# Shaping a minibinder against PaaD

The target is the phenylacetic acid degradation protein PaaD from Agromyces.

Target sequence: MTDAATEPAINREMMQRDRAAAWLGLVVERDDPGHAVVSMVVREEMTNGFGITHGGIVFALADTAFAISCNEDERVTVAAGADIAFLKSTVPGQTLTATAVRRTRSGRTGLYDVSVVDEHGEAVAEFRGRSISTNRTF

Starting minibinder: EEDDESASKSPEGPKADARLYEAARELFEANGGLSVEEAVELVWKKHPEDRGLVDDKQLLKLVKHAQVYVKQQAASSGGRRAASR

Co-folded model of the target and the binder:
Amino acid sequence: MTDAATEPAINREMMQRDRAAAWLGLVVERDDPGHAVVSMVVREEMTNGFGITHGGIVFALADTAFAISCNEDERVTVAAGADIAFLKSTVPGQTLTATAVRRTRSGRTGLYDVSVVDEHGEAVAEFRGRSISTNRTF
Amino acid sequence: EEDDESASKSPEGPKADARLYEAARELFEANGGLSVEEAVELVWKKHPEDRGLVDDKQLLKLVKHAQVYVKQQAASSGGRRAASR
């Protein structure tokens, strides 16, 4: 139905106030109901003591894509739980892309998968988030 | 001996990307009114050695990311940017 690929730069109200996303330097590439794509360039200050991207940074990228994808309507929807599998280390300069897709929604709960890939399309992480819709609206 | 078919997976690729991204970030931090096109030109002037490792399309992506990052930091830090535009 929607041709979201022709939409201008994503200007979501929730992203406008997301200071963590601003610190990460996230770019929202796609924002459709149940489908979000977010990218990030790994910076030197994002590394752990081994010189690779801190796992918490990769988690934050995936979590943001999840948050965008699960906020499909006016109801504020938040994380109720998440897990991540780290598949490949990354280093400063790499561009990571997180793609969140809805698996299912039932009542107030939802389940979303996020795949994180590097600039060559190689798998970096897999994330699964469980959402819960609140009674609050934006 | 040169290995020209491994450039896409060599450790030199991410290092070049990091140098070019950081150069772009510094440019936008110093001059927030710089266009993406101007920044691309200046980054290439600063790091001509990376032309063999990073193509123009990839550099453009890195420069746009740097611009977004710098704009987001200025808006999020609670400080106002200096009136130097």
């Amino acid at each position: 139905m929607t041709d979201a690929a022709t939409e201008p730069a994503i200007n979501r109200e929730m992203m406008q106030r997301d200071r963590a996303a601003a610190w990460l330097g996230l770019v929202v590439e796609r924002d459709d109901p149940g489908h979000a794509v977010v990218s990030m360039v790994v910076r030197e200050e994002m590394t752990n003591g081994f010189g690779i991207t801190h796992g918490g940074i990769v988690f934050a990228l995936a979590d943001t894509a999840f948050a965008i994808s699960c906020n499909e309507d006016e109801r504020v929807t938040v994380a109720a739980g998440a897990d991540i599998a780290f598949l490949k280390s990354t280093v400063p300069g790499q561009t990571l892309t997180a793609t969140a897709v809805r698996r299912t929604r039932s009542g107030r709960t939802g389940l979303y998968d996020v795949s994180v890939v590097d600039e060559h399309g190689e798998a970096v992480a897999e994330f699964r988030g469980r959402s819960i819709s609140t009674n609050r609206t934006f | 001996e040169e290995d020209d078919e491994s450039a896409s997976k060599s450790p030199e690729g991410p290092k070049a990307d990091a140098r070019l991204y950081e150069a772009a970030r510094e440019l936008f931090e110093a001059n927030g009114g710089l266009s993406v096109e101007e920044a691309v030109e200046l980054v290439w002037k600063k790091h001509p050695e990376d032309r063999g490792l990073v193509d123009d399309k990839q550099l453009l992506k890195l420069v746009k990311h740097a611009q977004v990052y710098v704009k987001q930091q200025a808006a999020s830090s609670g400080g106002r940017r200096a009136a130097s535009r």

All structures and effects on binding described here are computed predictions, not laboratory measurements.

## Around the target's Arg43 and Gly93

Trial 1. Could the binder substitutions S8Y and Y69F cost it some grip on the target?

Result: No, the predicted grip stays as before. In helix 1, Ser8 grazes the target's His120, while Tyr8 finds no lasting partner. In helix 5, Phe69 keeps Tyr69's contacts with the target's Gly25 and Arg43 and adds Trp23, suggesting that the hydroxyl is dispensable. The starting design remains the baseline, the best design so far on which each trial builds.

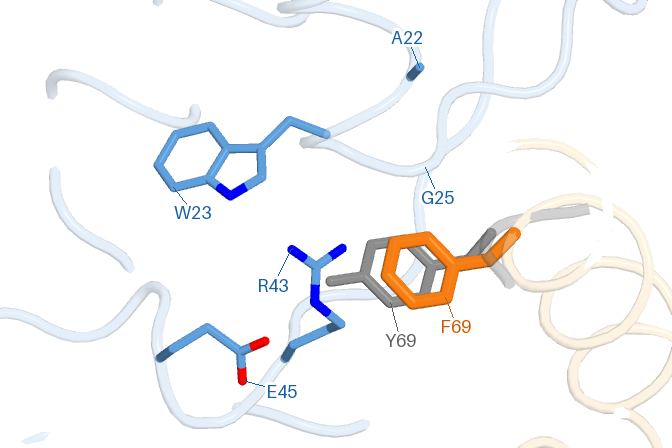
Y69F beside the target's Trp23, Gly25 and Arg43, with the old side chain gray, the new one orange and target residues blue. Throughout, dashed lines are the polar contacts of just the one model drawn; the description keeps to bonds found in a majority of the models.

Trial 2. How do Y21V and R25K, both in helix 2, change affinity?

Result: They are predicted to lower it. Tyr21 lies against the target's Val41 and Arg43, and Arg25 forms a salt bridge with its Glu45. The variant cannot be placed reliably. Lysine keeps the charge, so losing the ring's reach is a plausible but unproven cause.

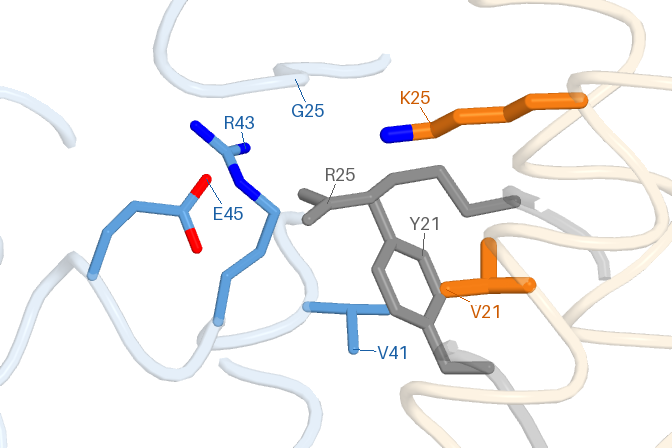
Y21V and R25K near the target's Val41, Arg43 and Glu45.

Trial 3. What is the expected effect of D17E and E22D, also in helix 2?

Result: No effect on binding is expected. Like Asp17, Glu17 rests on the target's Gly93, close to the like charge of its Glu119. Shortening Glu22 removes only a glancing contact with the target's Glu44.

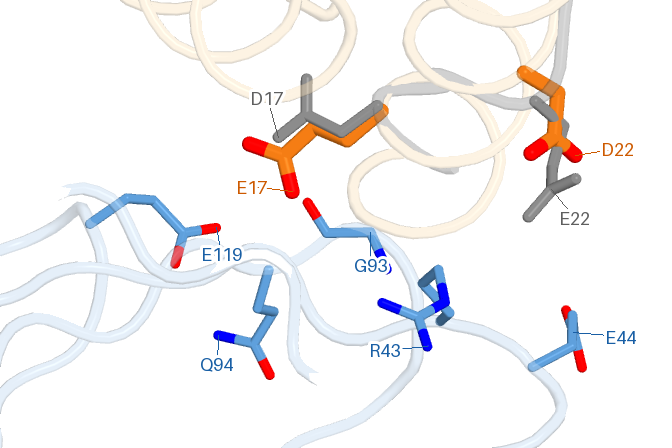
D17E and E22D near the target's Glu44, Gly93 and Glu119.

Trial 4. Does the version with K9M and Y21E improve on the baseline?

Result: No, predicted binding declines, and the pose becomes uncertain. Methionine cannot keep the salt bridge from Lys9, in helix 1, to the target's Glu122. Glu21 replaces the ring covering the target's hydrophobic Val41 with a charge. Either loss could matter.

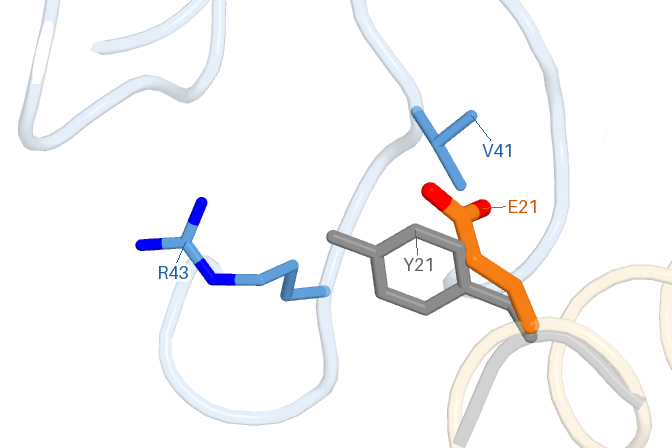
Y21E laid onto the earlier design's pose, beside the target's Val41 and Arg43.

Trial 5. Would Y21Q and G78D make the design bind any differently?

Result: Yes, it is predicted to bind more weakly, with no dependable pose. Gly78, in helix 5, has no stable contact to lose, although aspartate could affect the helix. Glutamine, like valine and glutamate, lacks the flat face that Tyr21 offers the target's Val41 and Arg43, which may explain all three declines.

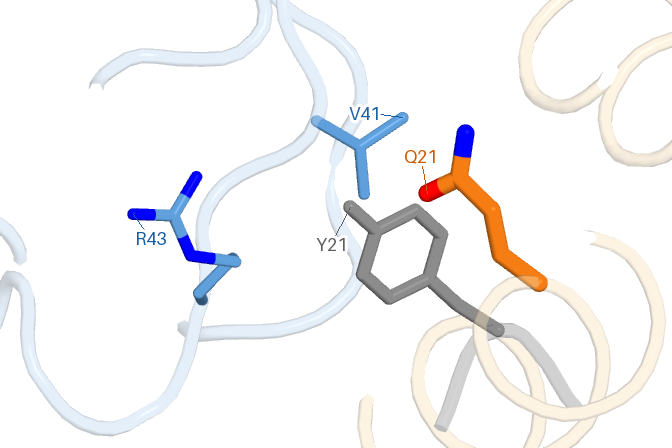
Y21Q beside the target's Val41 and Arg43.

## Helix 5 along the target's helix and strands

Trial 6. Do Y69W and Q73L hurt binding?

Result: Yes, modelled binding suffers, and no clear placement emerges. Tyr69 fits against the target's Gly25 and Arg43, while Gln73 only brushes its Ala22 and Trp23. Tryptophan may be too bulky where phenylalanine fits, but leucine's share is unknown.

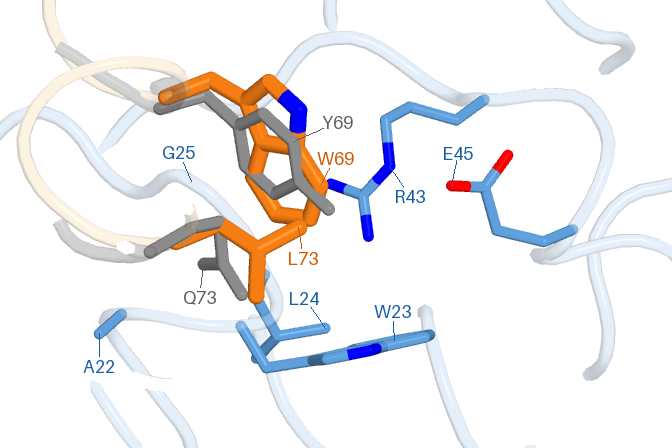
Y69W and Q73L near the target's Ala22, Trp23, Gly25 and Arg43.

Trial 7. Could S8Y and H65N loosen the binder's grip?

Result: Yes, the predicted grip loosens, leaving the pose in doubt. His65 touches the target's strand residues Val27, Ser39, Met40 and Val41, and hydrogen bonds to Ser39. Since S8Y is tolerated in trial 1, suspicion falls on asparagine, which is probably too small to cover this patch.

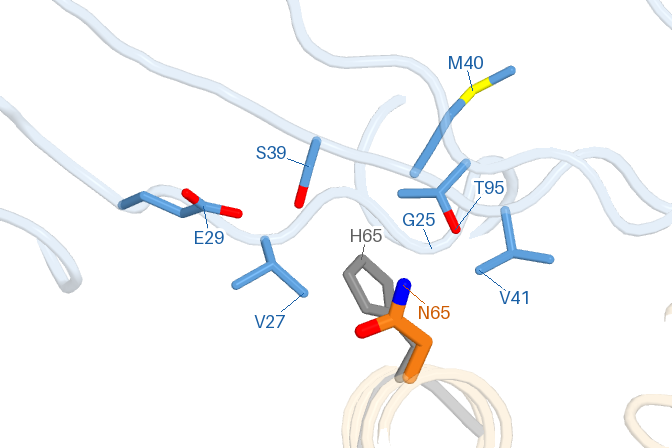
H65N over the target's Val27, Ser39, Met40 and Val41.

Trial 8. What do Q73M and S76L do to affinity?

Result: They are predicted to raise it, and both enter the baseline. Met73 settles against the target's Trp23, which Gln73 only skims. Leu76 trades a backbone hydrogen bond with the target's Arg19 for packing against that residue. Nonpolar side chains plausibly suit the tryptophan ring and arginine's hydrocarbon stem, though their contributions cannot be separated. Elsewhere, Lys61 and Tyr69 gain contacts with the target's Thr95 and Trp23 respectively, while Gln72 loses its hydrogen bond to the target's Leu26 backbone.

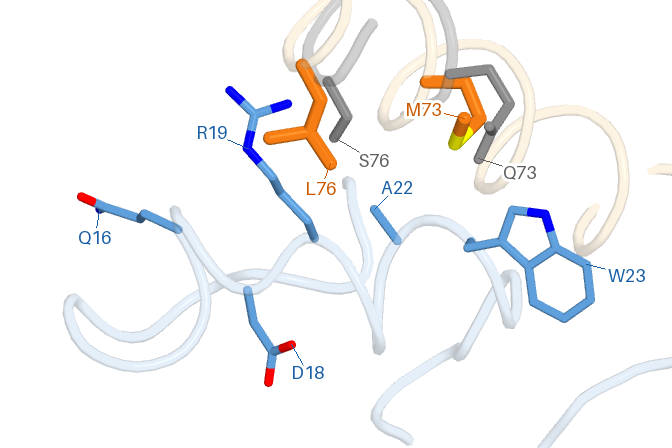
Q73M and S76L beside the target's Arg19, Ala22 and Trp23.

Trial 9. What should we expect from Q67M and Q72I?

Result: Binding is expected to diminish greatly, and the variant has no trustworthy pose. Gln67 has no regular partner, whereas Gln72 rests on the target's Ala22. Isoleucine branches at its beta carbon, next to the backbone, and its side chain cannot hydrogen bond, so it may fit poorly here. Met67 could also contribute.

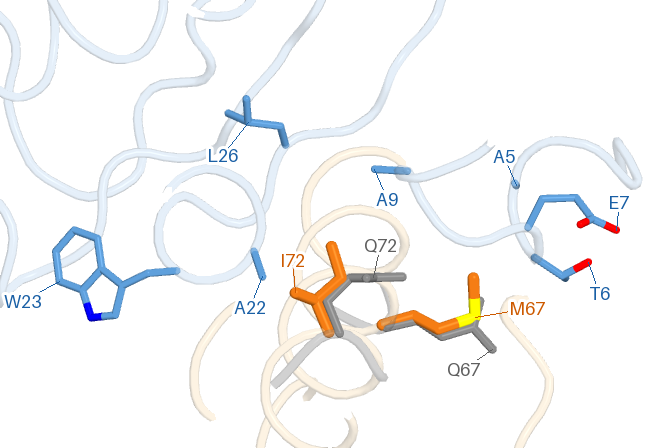
Q67M and Q72I laid onto the earlier design's pose, with the target's Ala22, Trp23 and Leu26.

## The target's Val91 to Thr95 stretch and Ala22

Trial 10. Compared with the baseline, do E37A and L62M improve binding?

Result: No, computed binding declines. Position 37, in helix 3, makes no lasting target contact in either form. In helix 5, Leu62 sits against the target's Val41, but Met62 only grazes Val41, Gly93 and Thr95. The more flexible chain may fill this spot less snugly.

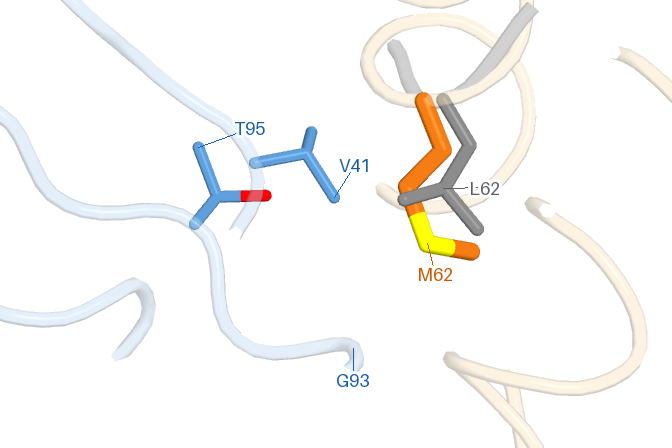
L62M near the target's Val41, Gly93 and Thr95.

Trial 11. Would P14M and A18I, in helix 2, alter binding?

Result: Yes, it is predicted to be far weaker, with no reliable placement. In the baseline, Pro14 meets the target's Val91 and Gln94, and Ala18 meets its Pro92. The new side chains may disturb how the helix lies along this loop, but either could be responsible.

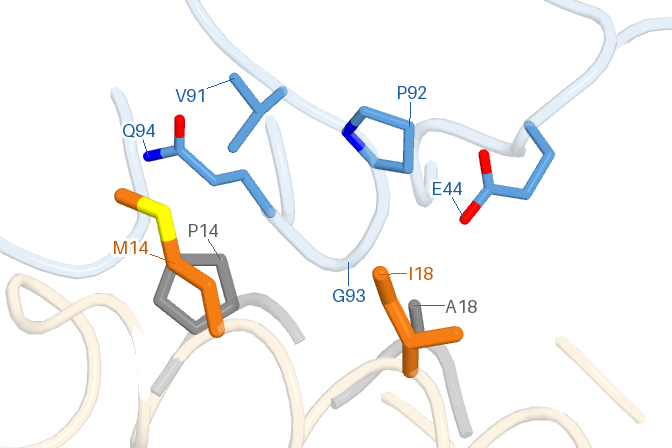
P14M and A18I beside the target's Val91, Pro92 and Gln94.

Trial 12. Do S6Q and P14H harm binding?

Result: No, predicted binding is essentially unchanged. Position 6, in helix 1, has no steady partner before or after. His14 keeps the contacts with the target's Val91 and Gln94, so proline itself appears unnecessary.

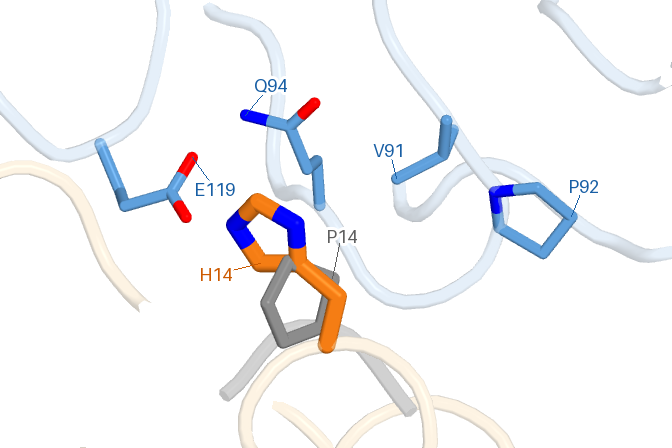
P14H beside the target's Val91 and Gln94.

Trial 13. Could K64R and Q72N, in helix 5, cost the binder some grip?

Result: No, the modelled grip tightens, and both substitutions join the baseline. Asn72 keeps Gln72's packing against the target's Ala22 and adds a hydrogen bond to its backbone, perhaps because the shorter amide is better placed. Neither Lys64 nor Arg64 holds a steady contact here, but the pose shifts, so the gain cannot be assigned to that bond alone.

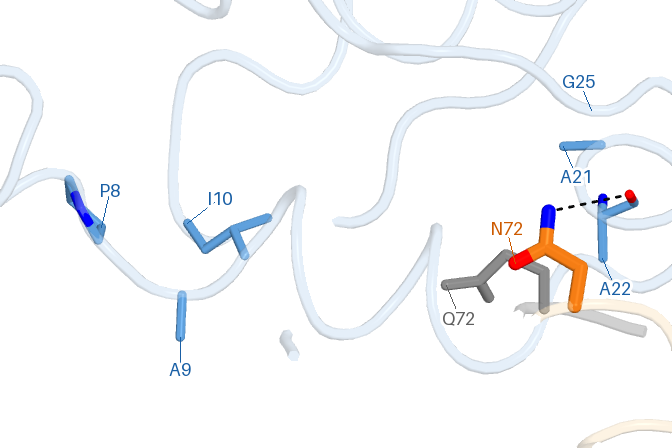
Q72N near the target's Ala21, Ala22 and Gly25.

Trial 14. How does affinity respond to A18I and L62R?

Result: It is predicted to fall sharply. Arg62 gives up leucine's packing against the target's Val41 for hydrogen bonds to its Thr95 and Gly93 backbone. Position 18 moves from the target's Pro92 to Gly93, and Pro14 loses the target's Gln94. New hydrogen bonds may not repay lost hydrophobic contact, though A18I also features in trial 11's steep decline.

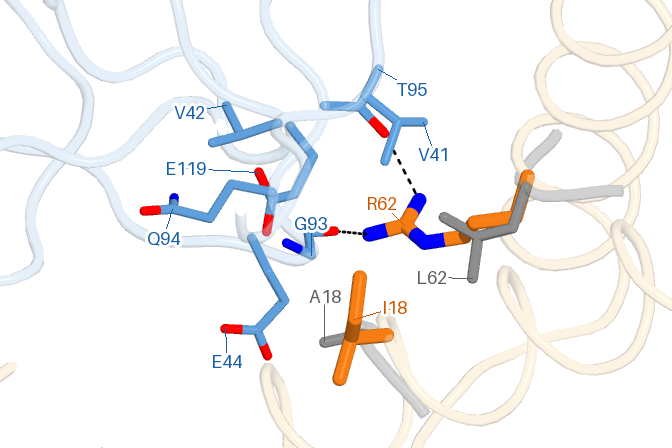
A18I and L62R near the target's Val41, Gly93 and Thr95.

## The target's Glu119, Glu44 and Glu29

Trial 15. What effect should D17K and K61T have?

Result: They are expected to enhance binding, and both are carried into the baseline. Lys17 still touches the target's Gly93, but forms a salt bridge with its Glu119, which Asp17 presumably repels. Thr61, in helix 5, meets the target's Thr95, a contact Lys61 no longer holds in the trial 13 design. Either change could help. Meanwhile, Pro14 loses the target's Gln94, and the binder's Arg80 nears the similarly charged Arg19 of the target.

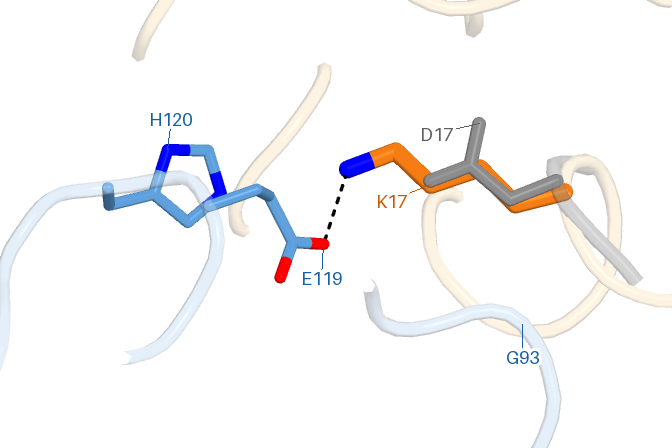
D17K beside the target's Gly93, Glu119 and His120.

Trial 16. Does the version with S8Q and A18L bind better than the baseline?

Result: No, predicted binding is on a par, and neither is kept. Gln8, like serine, only brushes the target's His120. Leu18 retains the target's Pro92 and adds Glu44 and Gly93. The binder's Glu22 approaches the target's Glu44, while its Arg80 leaves the target's Arg19, exchanging one like-charge pair for another. Since leucine fits, any difficulty with Ile18 probably reflects shape more than size.

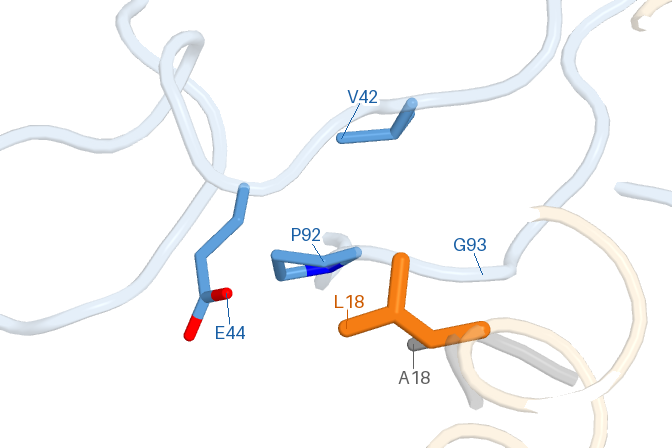
A18L near the target's Glu44, Pro92 and Gly93.

Trial 17. Do R64Q and H65Y, in helix 5, hurt binding?

Result: Yes, predicted binding suffers badly. In the current baseline, Arg64 forms a salt bridge with the target's Glu29, whereas Gln64 merely grazes its Ala5. Tyr65 keeps histidine's contacts, reaches the target's Thr95 and hydrogen bonds to its Glu29. The lost salt bridge or larger ring may matter, but the contacts do not explain so large a fall.

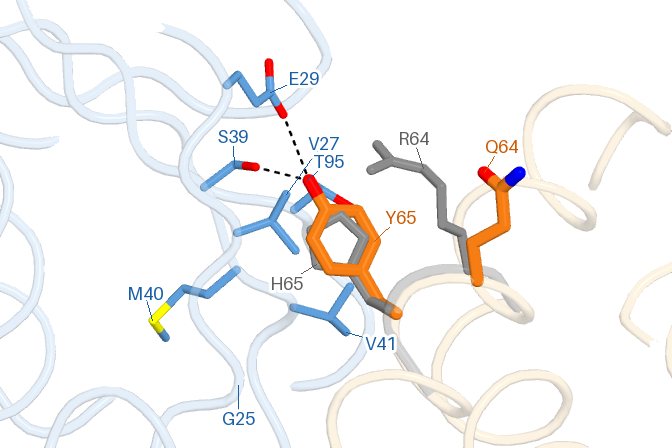
R64Q and H65Y near the target's Glu29, Ser39, Val41 and Thr95.

## The whole interface

The best design comes from trial 15. It carries D17K, K61T, K64R, Q72N, Q73M and S76L, has a confidently modelled interface, and is predicted to bind far better than the start.

Final sequence: EEDDESASKSPEGPKAKARLYEAARELFEANGGLSVEEAVELVWKKHPEDRGLVDDKQLLTLVRHAQVYVKNMAALSGGRRAASR

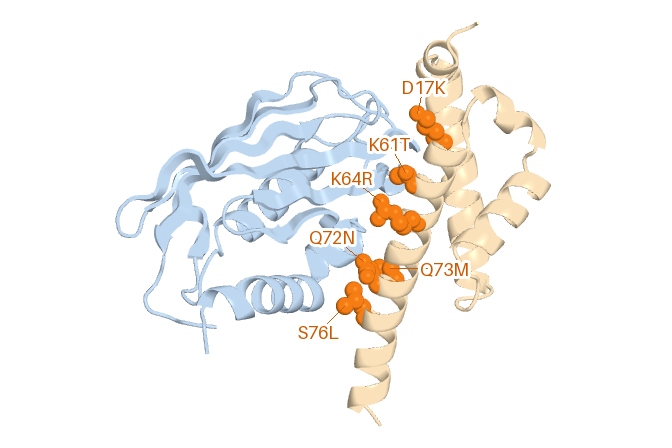
The final complex, with the target pale blue, the binder pale orange and side chains that differ from the start as orange spheres.

What does this target want from a binder? Because the substitutions come in pairs, preferences at single positions are inferences. On helix 2, the predictions favor aromatic Tyr21 against the target's Val41 and Arg43, with positive charges at 17 and 25 facing its Glu119 and Glu45.

On helix 5, they favor compact Thr61 on the target's Thr95, hydrophobic Leu62 on its Val41, positive Arg64 near its Glu29, and His65 across its strands. Further along, they favor tyrosine or phenylalanine at 69, a short amide at 72 for the target's Ala22 backbone, and nonpolar side chains at 73 and 76 against its Trp23 and Arg19.

Binder positions 6 and 8 appear tolerant. The predictions argue against removing the ring at 21, replacing Leu62 or His65, putting tryptophan at 69, or putting isoleucine at 18 or 72.